# Side-chain substitutions in a minibinder against RsmD

## The starting design

The starting design is a helical minibinder of 91 residues, modelled against the bacterial 16S rRNA (guanine(966)-N(2))-methyltransferase RsmD. All structures are computed, and every statement about binding is a prediction from a modelled interface rather than a measurement.

Target sequence: MRIVAGEFRGRRLHSPRGLRIRPTTDRVREAVFNIIAAEVPGATVLDLFAGTGALGLEAISRGADRAVFVDRDATAVRLLHTNISLCGAEGRARVIHSSAEHALSKLEAERIVFELIFMDPPYGKGDLEKLLPQLHKVARNFATAVAEHHVKEILPSACGPWLRIKERVYGDTAVSFYLNSPVFENPEDMMSEQ

Starting binder sequence: MKKIETLEDVLEWVLEVIIEISGLSEEEFLEHLKKWVDEAEEIRKKFPDLGNYLKDRFKDLKEAPDDGINSFKVIFKLLYSVKEYVKKELQ

Predicted complex (target, then binder):
């Protein structure tokens, strides 16, 4: 697994299995970042299921200001710290060892908001359905959320202020792109001000 | 586009466009984008105070590239800004 472009281009990230990096995984990440290229420079990024940190580190490499990395697995958190260090990104990275739900509550309490949010959870556990209704709490107006899921997992076309504006399929992997639009936050805002 | 004479009509236009976009695929959105660009330009010209106050939003929409995420973001930013302007003026 390698960072594809930017400051860290070509840096090899450590993987839990030590296996050869699958070209499809790097290709999916490259395709995602080509789609969101305009969103990345200067962004504050949230990587809610960080794993190796590939998504958040790719964002920093391409000009994001900083990233918050969340993972509940202790082995993943150790690996994440290693990969952040390999990129020299310690000053632009924050690691939260917790569940995604707990991290969202913590970040909301700290009043931290994000322009770009990645969600690549383990497939088939319903994490995306639970998290989508909560993301607005830490999202800047017009933030982009990127959800990686199995093609068989059906995600909503809209969830609160989040509108799915694009979906792409790469084999058995689907990637859904959501836009946080404040026009949907309060139905009364569409008629009159209270 | 229905006849737009008042700021209340502009607000109805915003709501109608939001509803239309919400029901479209990305491809359908891009097929209809020019219509909304043209409608927004008519509104900008007909309401010069609104147009001048939001000139960067109107310019961004007129110059929006024909790519999905950026075009969605540009039109929603304009729609939100117009909604907020009109709500403030109608207080």
């Amino acid at each position: 697994m390698r960072i594809v472009a930017g400051e860290f281009r070509g840096r090899r990230l450590h993987s839990p299995r030590g296996l050869r990096i699958r070209p499809t995984t790097d290709r999916v990440r490259e395709a995602v970042f080509n789609i969101i290229a305009a969103e990345v420079p200067g962004a504050t990024v949230l990587d809610l299921f960080a794993g190796t940190g590939a998504l958040g580190l790719e964002a920093i490499s391409r000009g994001a200001d900083r990233a918050v990395f969340v993972d509940r697995d202790a082995t993943a958190v150790r690996l994440l710290h290693t990969n952040i260090s390999l990129c020299g990104a310690e000053g632009r990275a924050r690691v939260i060892h917790s569940s995604a739900e707990h991290a969202l509550s913590k970040l909301e309490a700290e009043r931290i908001v994000f322009e770009l949010i990645f969600m690549d959870p383990p497939y088939g556990k319903g994490d995306l359905e639970k998290l989508l209704p909560q993301l607005h709490k830490v999202a800047r107006n017009f933030a982009t959320a990127v959800a990686e899921h199995h093609v068989k997992e059906i995600l909503p076309s809209a969830c609160g202020p989040w509108l799915r504006i694009k979906e792409r399929v790469y084999g058995d992997t689907a990637v859904s792109f959501y836009l946080n639009s404040p026009v949907f936050e309060n139905p009364e805002d569409m008629m009159s001000e209270q | 586009m229905k006849k737009i004479e008042t700021l209340e009509d502009v607000l109805e236009w915003v709501l109608e466009v939001i509803i239309e976009i919400s029901g479209l695929s990305e491809e359908e959105f891009l097929e209809h984008l020019k219509k909304w660009v043209d409608e927004a330009e008519e509104i900008r010209k007909k309401f010069p105070d609104l147009g001048n106050y939001l000139k960067d939003r109107f310019k961004d929409l007129k110059e929006a590239p024909d790519d999905g995420i950026n075009s969605f973001k540009v039109i929603f930013k304009l729609l939100y800004s117009v909604k907020e302007y009109v709500k403030k003026e109608l207080q």

The binder lays its fourth helix across a largely hydrophobic surface of strands and flanking helices. Along it, I69 rests on target I35, I165, K166 and F177, F72 meets target I165, and F76 covers target L163, L179, V183 and F184. Binder K73 forms a salt bridge with target E39, while binder K77 and Y80 lie against target F142. From the first helix, I18 reaches target V183 and F184, and from the second, E26 pairs with target K166 and R168.

Each round makes substitutions in the running best, which is initially this design.

## Round 1: F76R

By the model's reckoning, the F76R variant is a much weaker binder than the running best. The phenylalanine sits among target L163, L179, V183 and F184, whereas the arginine variant cannot be placed reliably. The likely cause is the cost of burying a charge among nonpolar side chains.

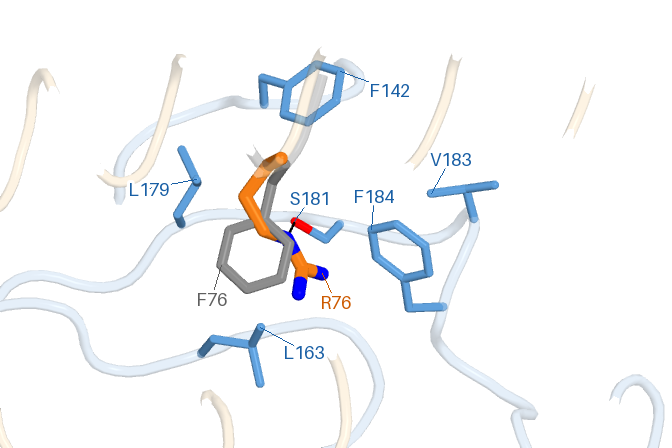
F76R near target L163, L179, V183 and F184, with the old side chain in gray, the new one in orange and target residues in blue. The close-ups each come from a single predicted structure, whose polar contacts are dashed; the text goes by what most predictions agree on, which may be fewer bonds.

## Round 2: F76Q

F76Q weakens predicted binding, and again no dependable pose emerges. Glutamine is neutral, which may explain why it costs less than arginine, but its polar amide is a poor replacement for an aromatic ring on this hydrophobic patch.

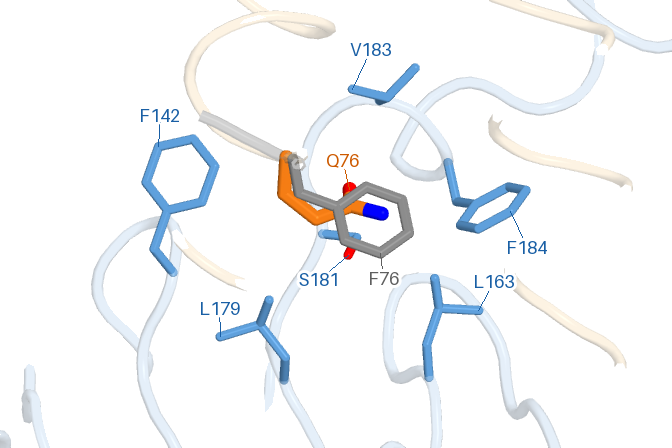
F76Q beside target L163, L179, V183 and F184.

## Round 3: I69K+F76L

I69K+F76L is likely a major setback, with the model unable to settle on a binding mode. Lysine brings a charge to the position that touched target I35, I165 and F177, and leucine offers less surface than F76. Either could be responsible, and the starting design remains the running best.

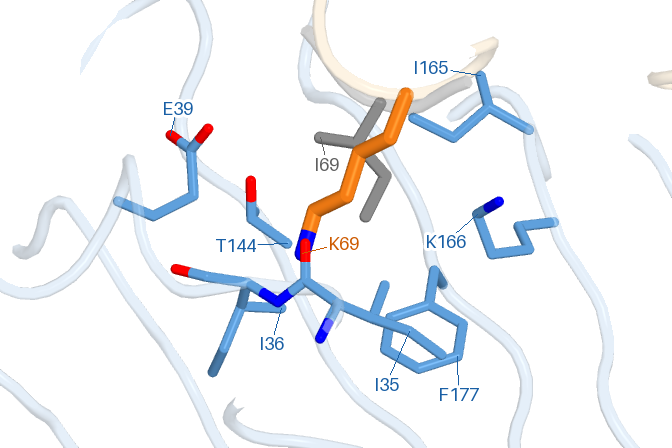
I69K near target I35, I165, K166 and F177, with the variant superposed on the earlier design's pose.

## Round 4: L11V+E26Y

Of the running best and the L11V+E26Y variant, the better predicted binder is the running best. Binder L11 has no lasting contact with the target, but E26 forms salt bridges to target K166 and R168 that tyrosine cannot reproduce. Their loss is a plausible cause, although the variant's placement is uncertain and the valine may contribute.

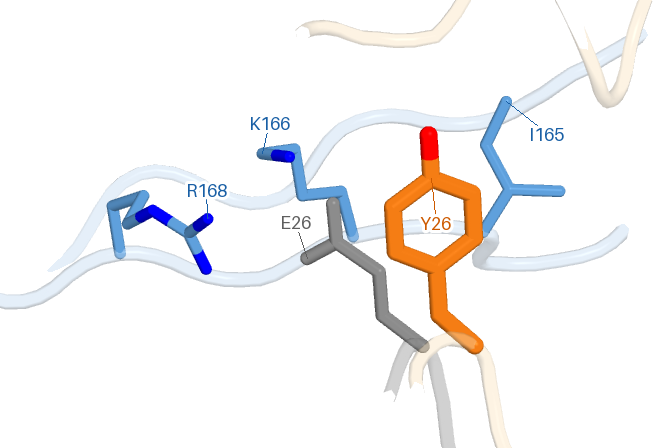
E26Y alongside target I165, K166 and R168.

## Round 5: I21L+K87S

The binder with I21L+K87S is a weaker predicted hit than the running best. Binder I21 only grazes target L163, and binder K87 makes no persistent contact. The variant has no well-defined pose, and these marginal contacts do not explain the decline.

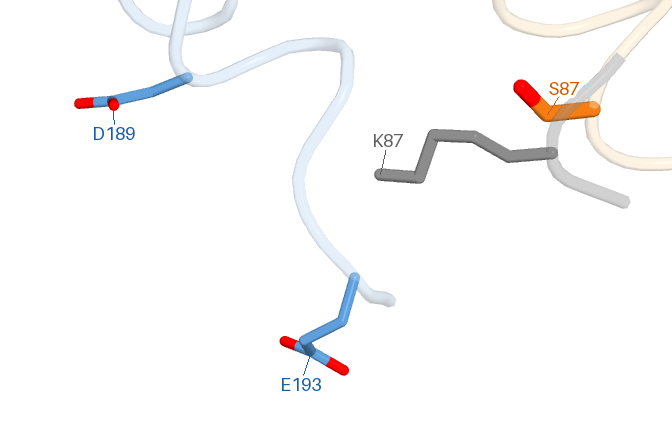
K87S with target D189 and E193.

## Round 6: F72Y

The model rates the F72Y variant a stronger binder than the running best. Tyrosine keeps the ring against target I165 and adds a hydroxyl. Nearby, binder I69 exchanges target F177 for E39, and binder F76 gains target F142. A small adjustment in how the helix sits may underlie the gain, since no hydrogen bond from the hydroxyl to the target is evident. F72Y is carried forward.

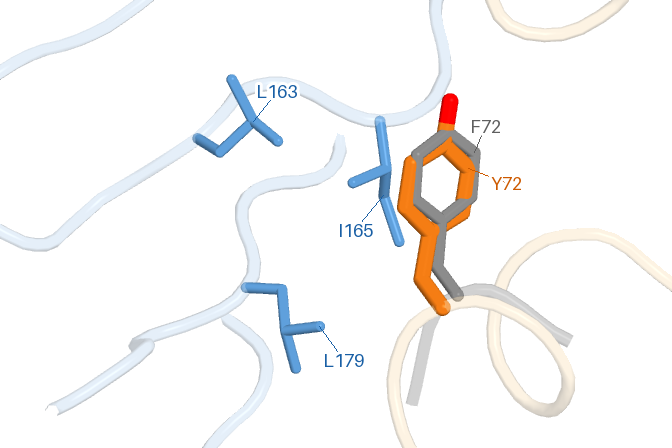
F72Y beside target L163, I165 and L179.

## Round 7: I18A

I18A improves predicted binding. In the running best, the isoleucine touches target V183, F184 and M190, of which alanine retains only F184. Reduced contact does not itself explain an improvement, but a methyl group may let this part of the target settle against the binder with less crowding. I18A joins F72Y in the running best.

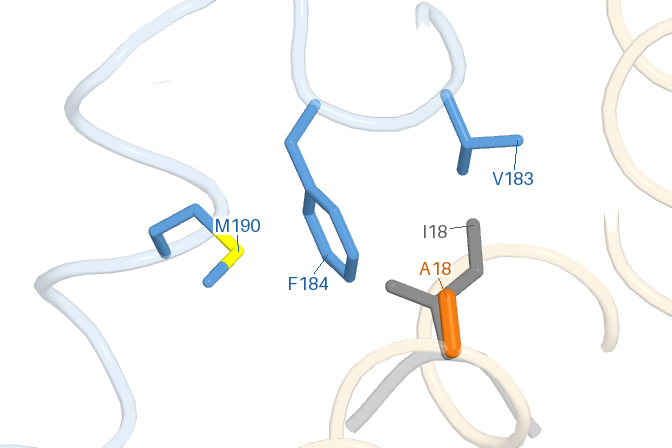
I18A facing target V183, F184 and M190.

## Round 8: I19E+N70Q

I19E+N70Q is likely an improvement, according to the model. Binder N70 has no stable partner, whereas the longer glutamine reaches target A38 and hydrogen bonds to target E39. At binder position 19, glutamate gives up a glancing contact with target F184 and may suit an exposed site better than isoleucine. The new hydrogen bond is an attractive explanation, but neither substitution is tested alone. Both are carried forward.

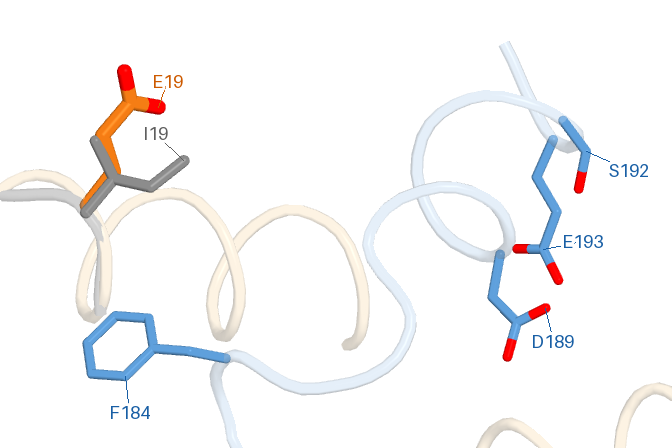
I19E with target F184, D189, S192 and E193.

## Round 9: E26Y+K83I

Between the running best and the E26Y+K83I variant, the prediction strongly favors the running best. Y26 still touches target K166, but the salt bridges to target K166 and R168 disappear. Binder K83 hydrogen bonds to the backbone of target V183, while I83 offers only nonpolar contact with target V183 and M190. Binder S22 also gains contact with target F184. The added packing apparently cannot repay the polar interactions lost at the two sites.

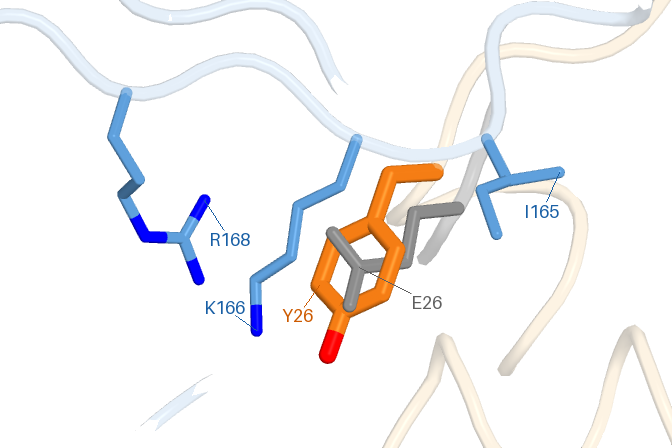
E26Y near target I165, K166 and R168.

## Round 10: A18E+E26A

With A18E+E26A, the binder is a far weaker computed hit than the running best and has no trustworthy pose. Glutamate at position 18 would put a charge beside target F184, while alanine at position 26 removes the partner of target K166 and R168. Both changes look unfavorable, and their shares cannot be separated.

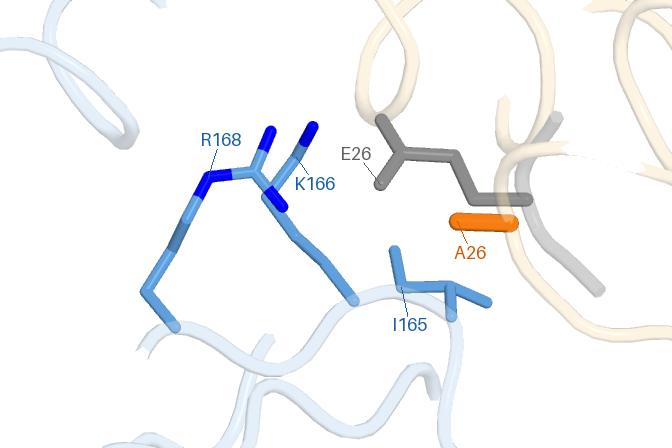
E26A beside target I165, K166 and R168.

## Round 11: L11I

By the model's estimate, the L11I variant is about as good a binder as the running best. Neither side chain engages the target consistently, and the exchange preserves size and hydrophobicity, so little change is reasonable. The running best keeps L11.

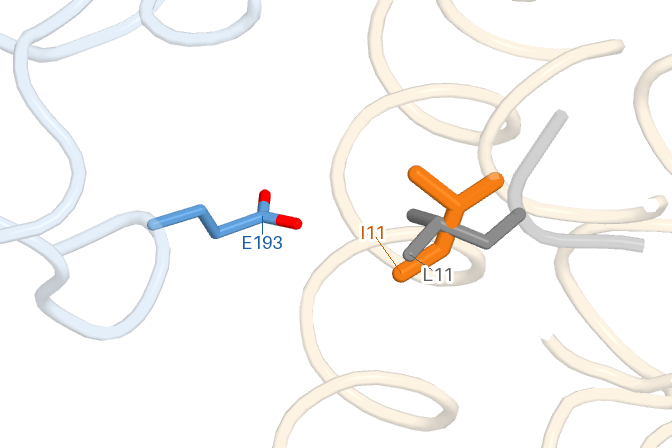
L11I shown with target E193.

## Round 12: Y72M

Y72M greatly weakens modelled binding. Methionine still meets target I165, but neighboring contacts shift: binder I69 loses target I35 and E39 while gaining K166, and binder F76 loses target F184. A rigid ring at position 72 may therefore help seat the whole helix in a way that a flexible chain cannot.

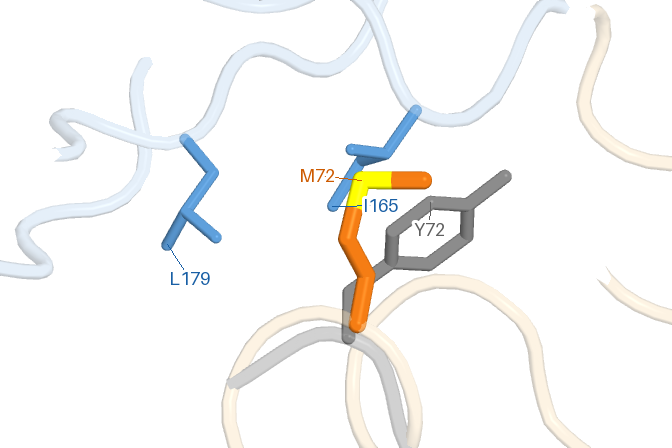
Y72M next to target I165 and L179.

## Round 13: Y72F

Y72F is predicted to be a setback. This reversion removes only the hydroxyl, and both rings lie against target I165, so the contacts leave the difference unexplained. The result nevertheless agrees with round 6, showing that the preference for tyrosine persists after the substitutions at binder positions 18, 19 and 70.

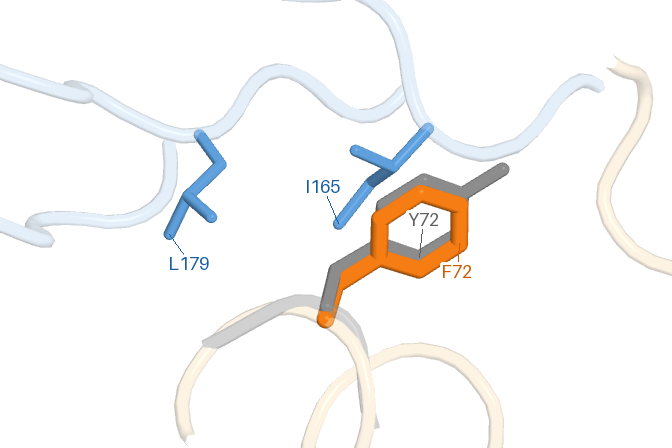
Y72F next to target I165 and L179.

## Round 14: Y72M+Y80V

Of the running best and the Y72M+Y80V variant, the former is expected to bind far better. Valine retains the contacts of Y80 with target F142, P182 and V183, and methionine stays on target I165. Binder I69 trades target E39 for K166 and F177, and binder F76 again loses target F184. Because Y72M alone is already very costly, this round says little about the valine.

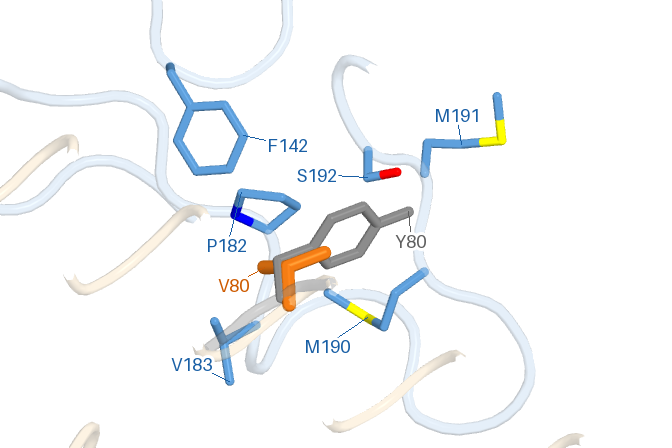
Y80V among target F142, P182, V183 and M190.

## Round 15: I69F

The binder carrying I69F is a weaker predicted hit than the running best. Isoleucine spans target I35, I36, E39 and I165. Phenylalanine keeps target E39 and I165 but leaves the helical I35 and I36 for the strand residues T144 and F177. The branched aliphatic side chain seems to fit this junction of helix and sheet better than a flat ring does.

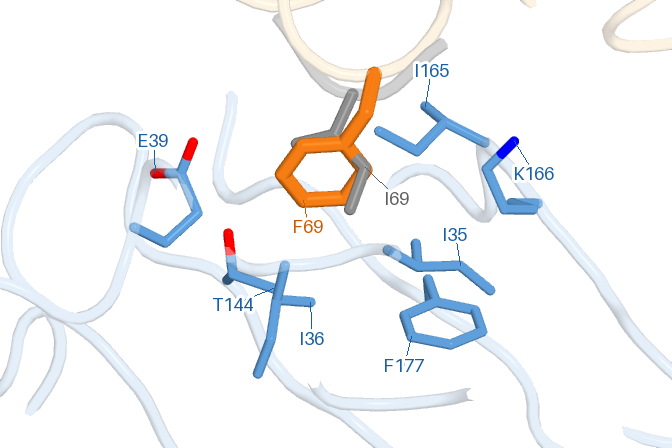
I69F amid target I35, I36, E39, T144, I165 and F177.

## Round 16: S22D+E26W

In the model, the S22D+E26W variant is a much weaker binder than the running best, and it docks differently. Aspartate loses the faint contacts of binder S22 with target L163 and F184. Tryptophan lies on target I165 and L179, and the salt bridges to target K166 and R168 are gone. Those bridges may help orient the binder, although the new charge at position 22 could also displace it.

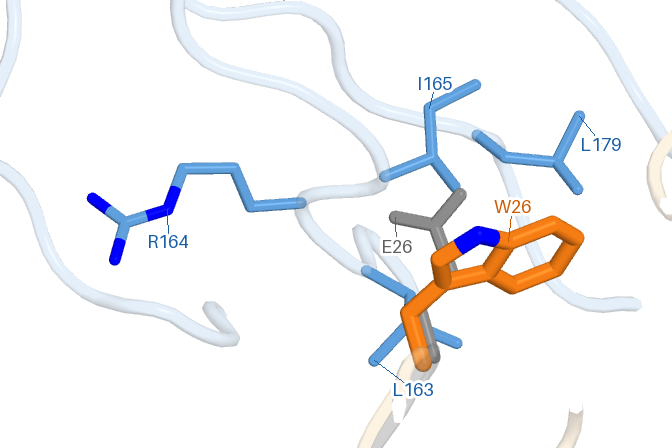
E26W near target L163, R164, I165 and L179, with the old binder superposed on the new pose.

## Round 17: L11H

L11H has essentially no effect on predicted binding. Like leucine, histidine makes no sustained contact with the target, and although binder I69 loses touch with target E39, this carries no evident cost. Position 11 appears to tolerate even a more polar residue, but the substitution is not retained.

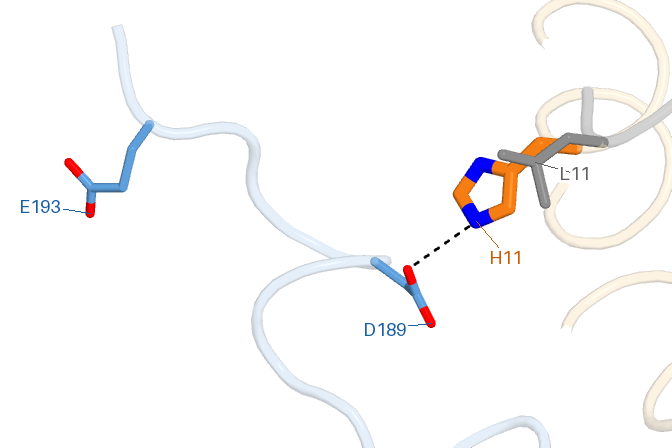
L11H shown with target D189 and E193.

## Round 18: A18K+Y72F

A18K+Y72F is likely a large setback in computed binding. K18 touches target V183 and F184 and hydrogen bonds to the V183 backbone, while binder K83 loses its own bond to that backbone. F72 stays on target I165, and binder I69 loses target E39. Since Y72F alone costs less, the lysine probably adds to the damage, perhaps by crowding the site and displacing binder K83.

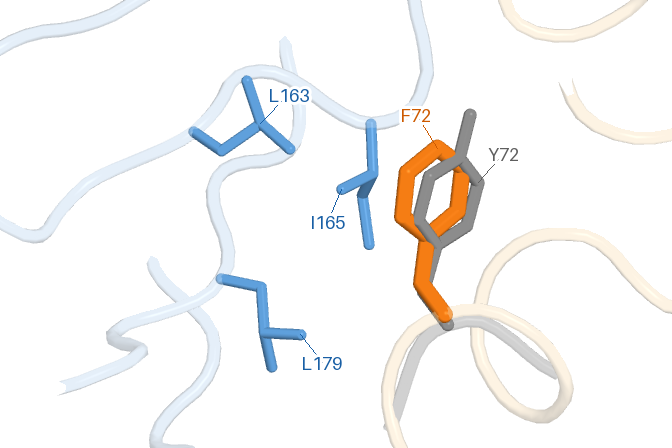
Y72F beside target L163, I165 and L179.

## The final design: I18A+I19E+N70Q+F72Y

The best design overall is the one reached in round 8, which carries I18A+I19E+N70Q+F72Y. It is predicted to bind far better than the starting design, and its interface is modelled with confidence.

Final binder sequence: MKKIETLEDVLEWVLEVAEEISGLSEEEFLEHLKKWVDEAEEIRKKFPDLGNYLKDRFKDLKEAPDDGIQSYKVIFKLLYSVKEYVKKELQ

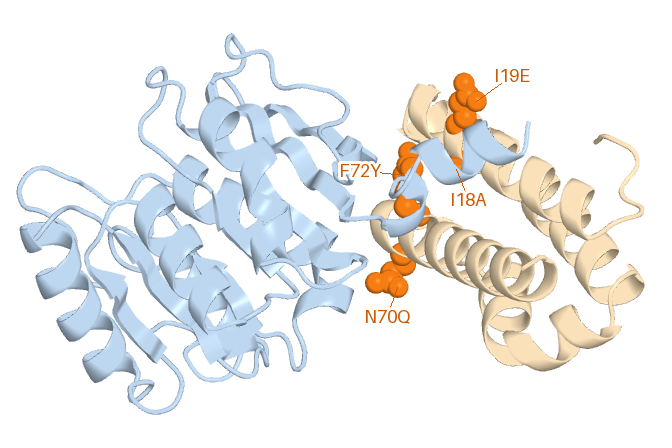
The whole final complex, with the target in pale blue, the binder in pale orange and side chains that differ from the start as orange spheres.

The predictions favor a binder whose fourth helix presents a closely fitted hydrophobic face. Position 76 suits phenylalanine, set among target L163, L179, V183 and F184, and fares worse with glutamine or, especially, arginine. Position 69 prefers isoleucine to phenylalanine where target I35 and I36 meet I165. Position 72 calls for an aromatic ring over target I165, with tyrosine ahead of phenylalanine and methionine well behind. Binder K77 and Y80 extend this face over target F142, although their individual importance is untested.

Around that face, the favored design has polar side chains with specific partners: E26 with target K166 and R168, Q70 and K73 with target E39, and K83 with the backbone of target V183. Every variant that replaces E26 fares worse, which argues for keeping the glutamate, though each also carries a second substitution. On the first helix, position 18 does best with a small alanine against target F184, while position 11 offers little to gain. The changes to avoid, by these predictions, are polar or charged residues in the hydrophobic center, bulk at position 18, loss of the ring at position 72, and the exchange of salt bridges and hydrogen bonds for extra nonpolar contact.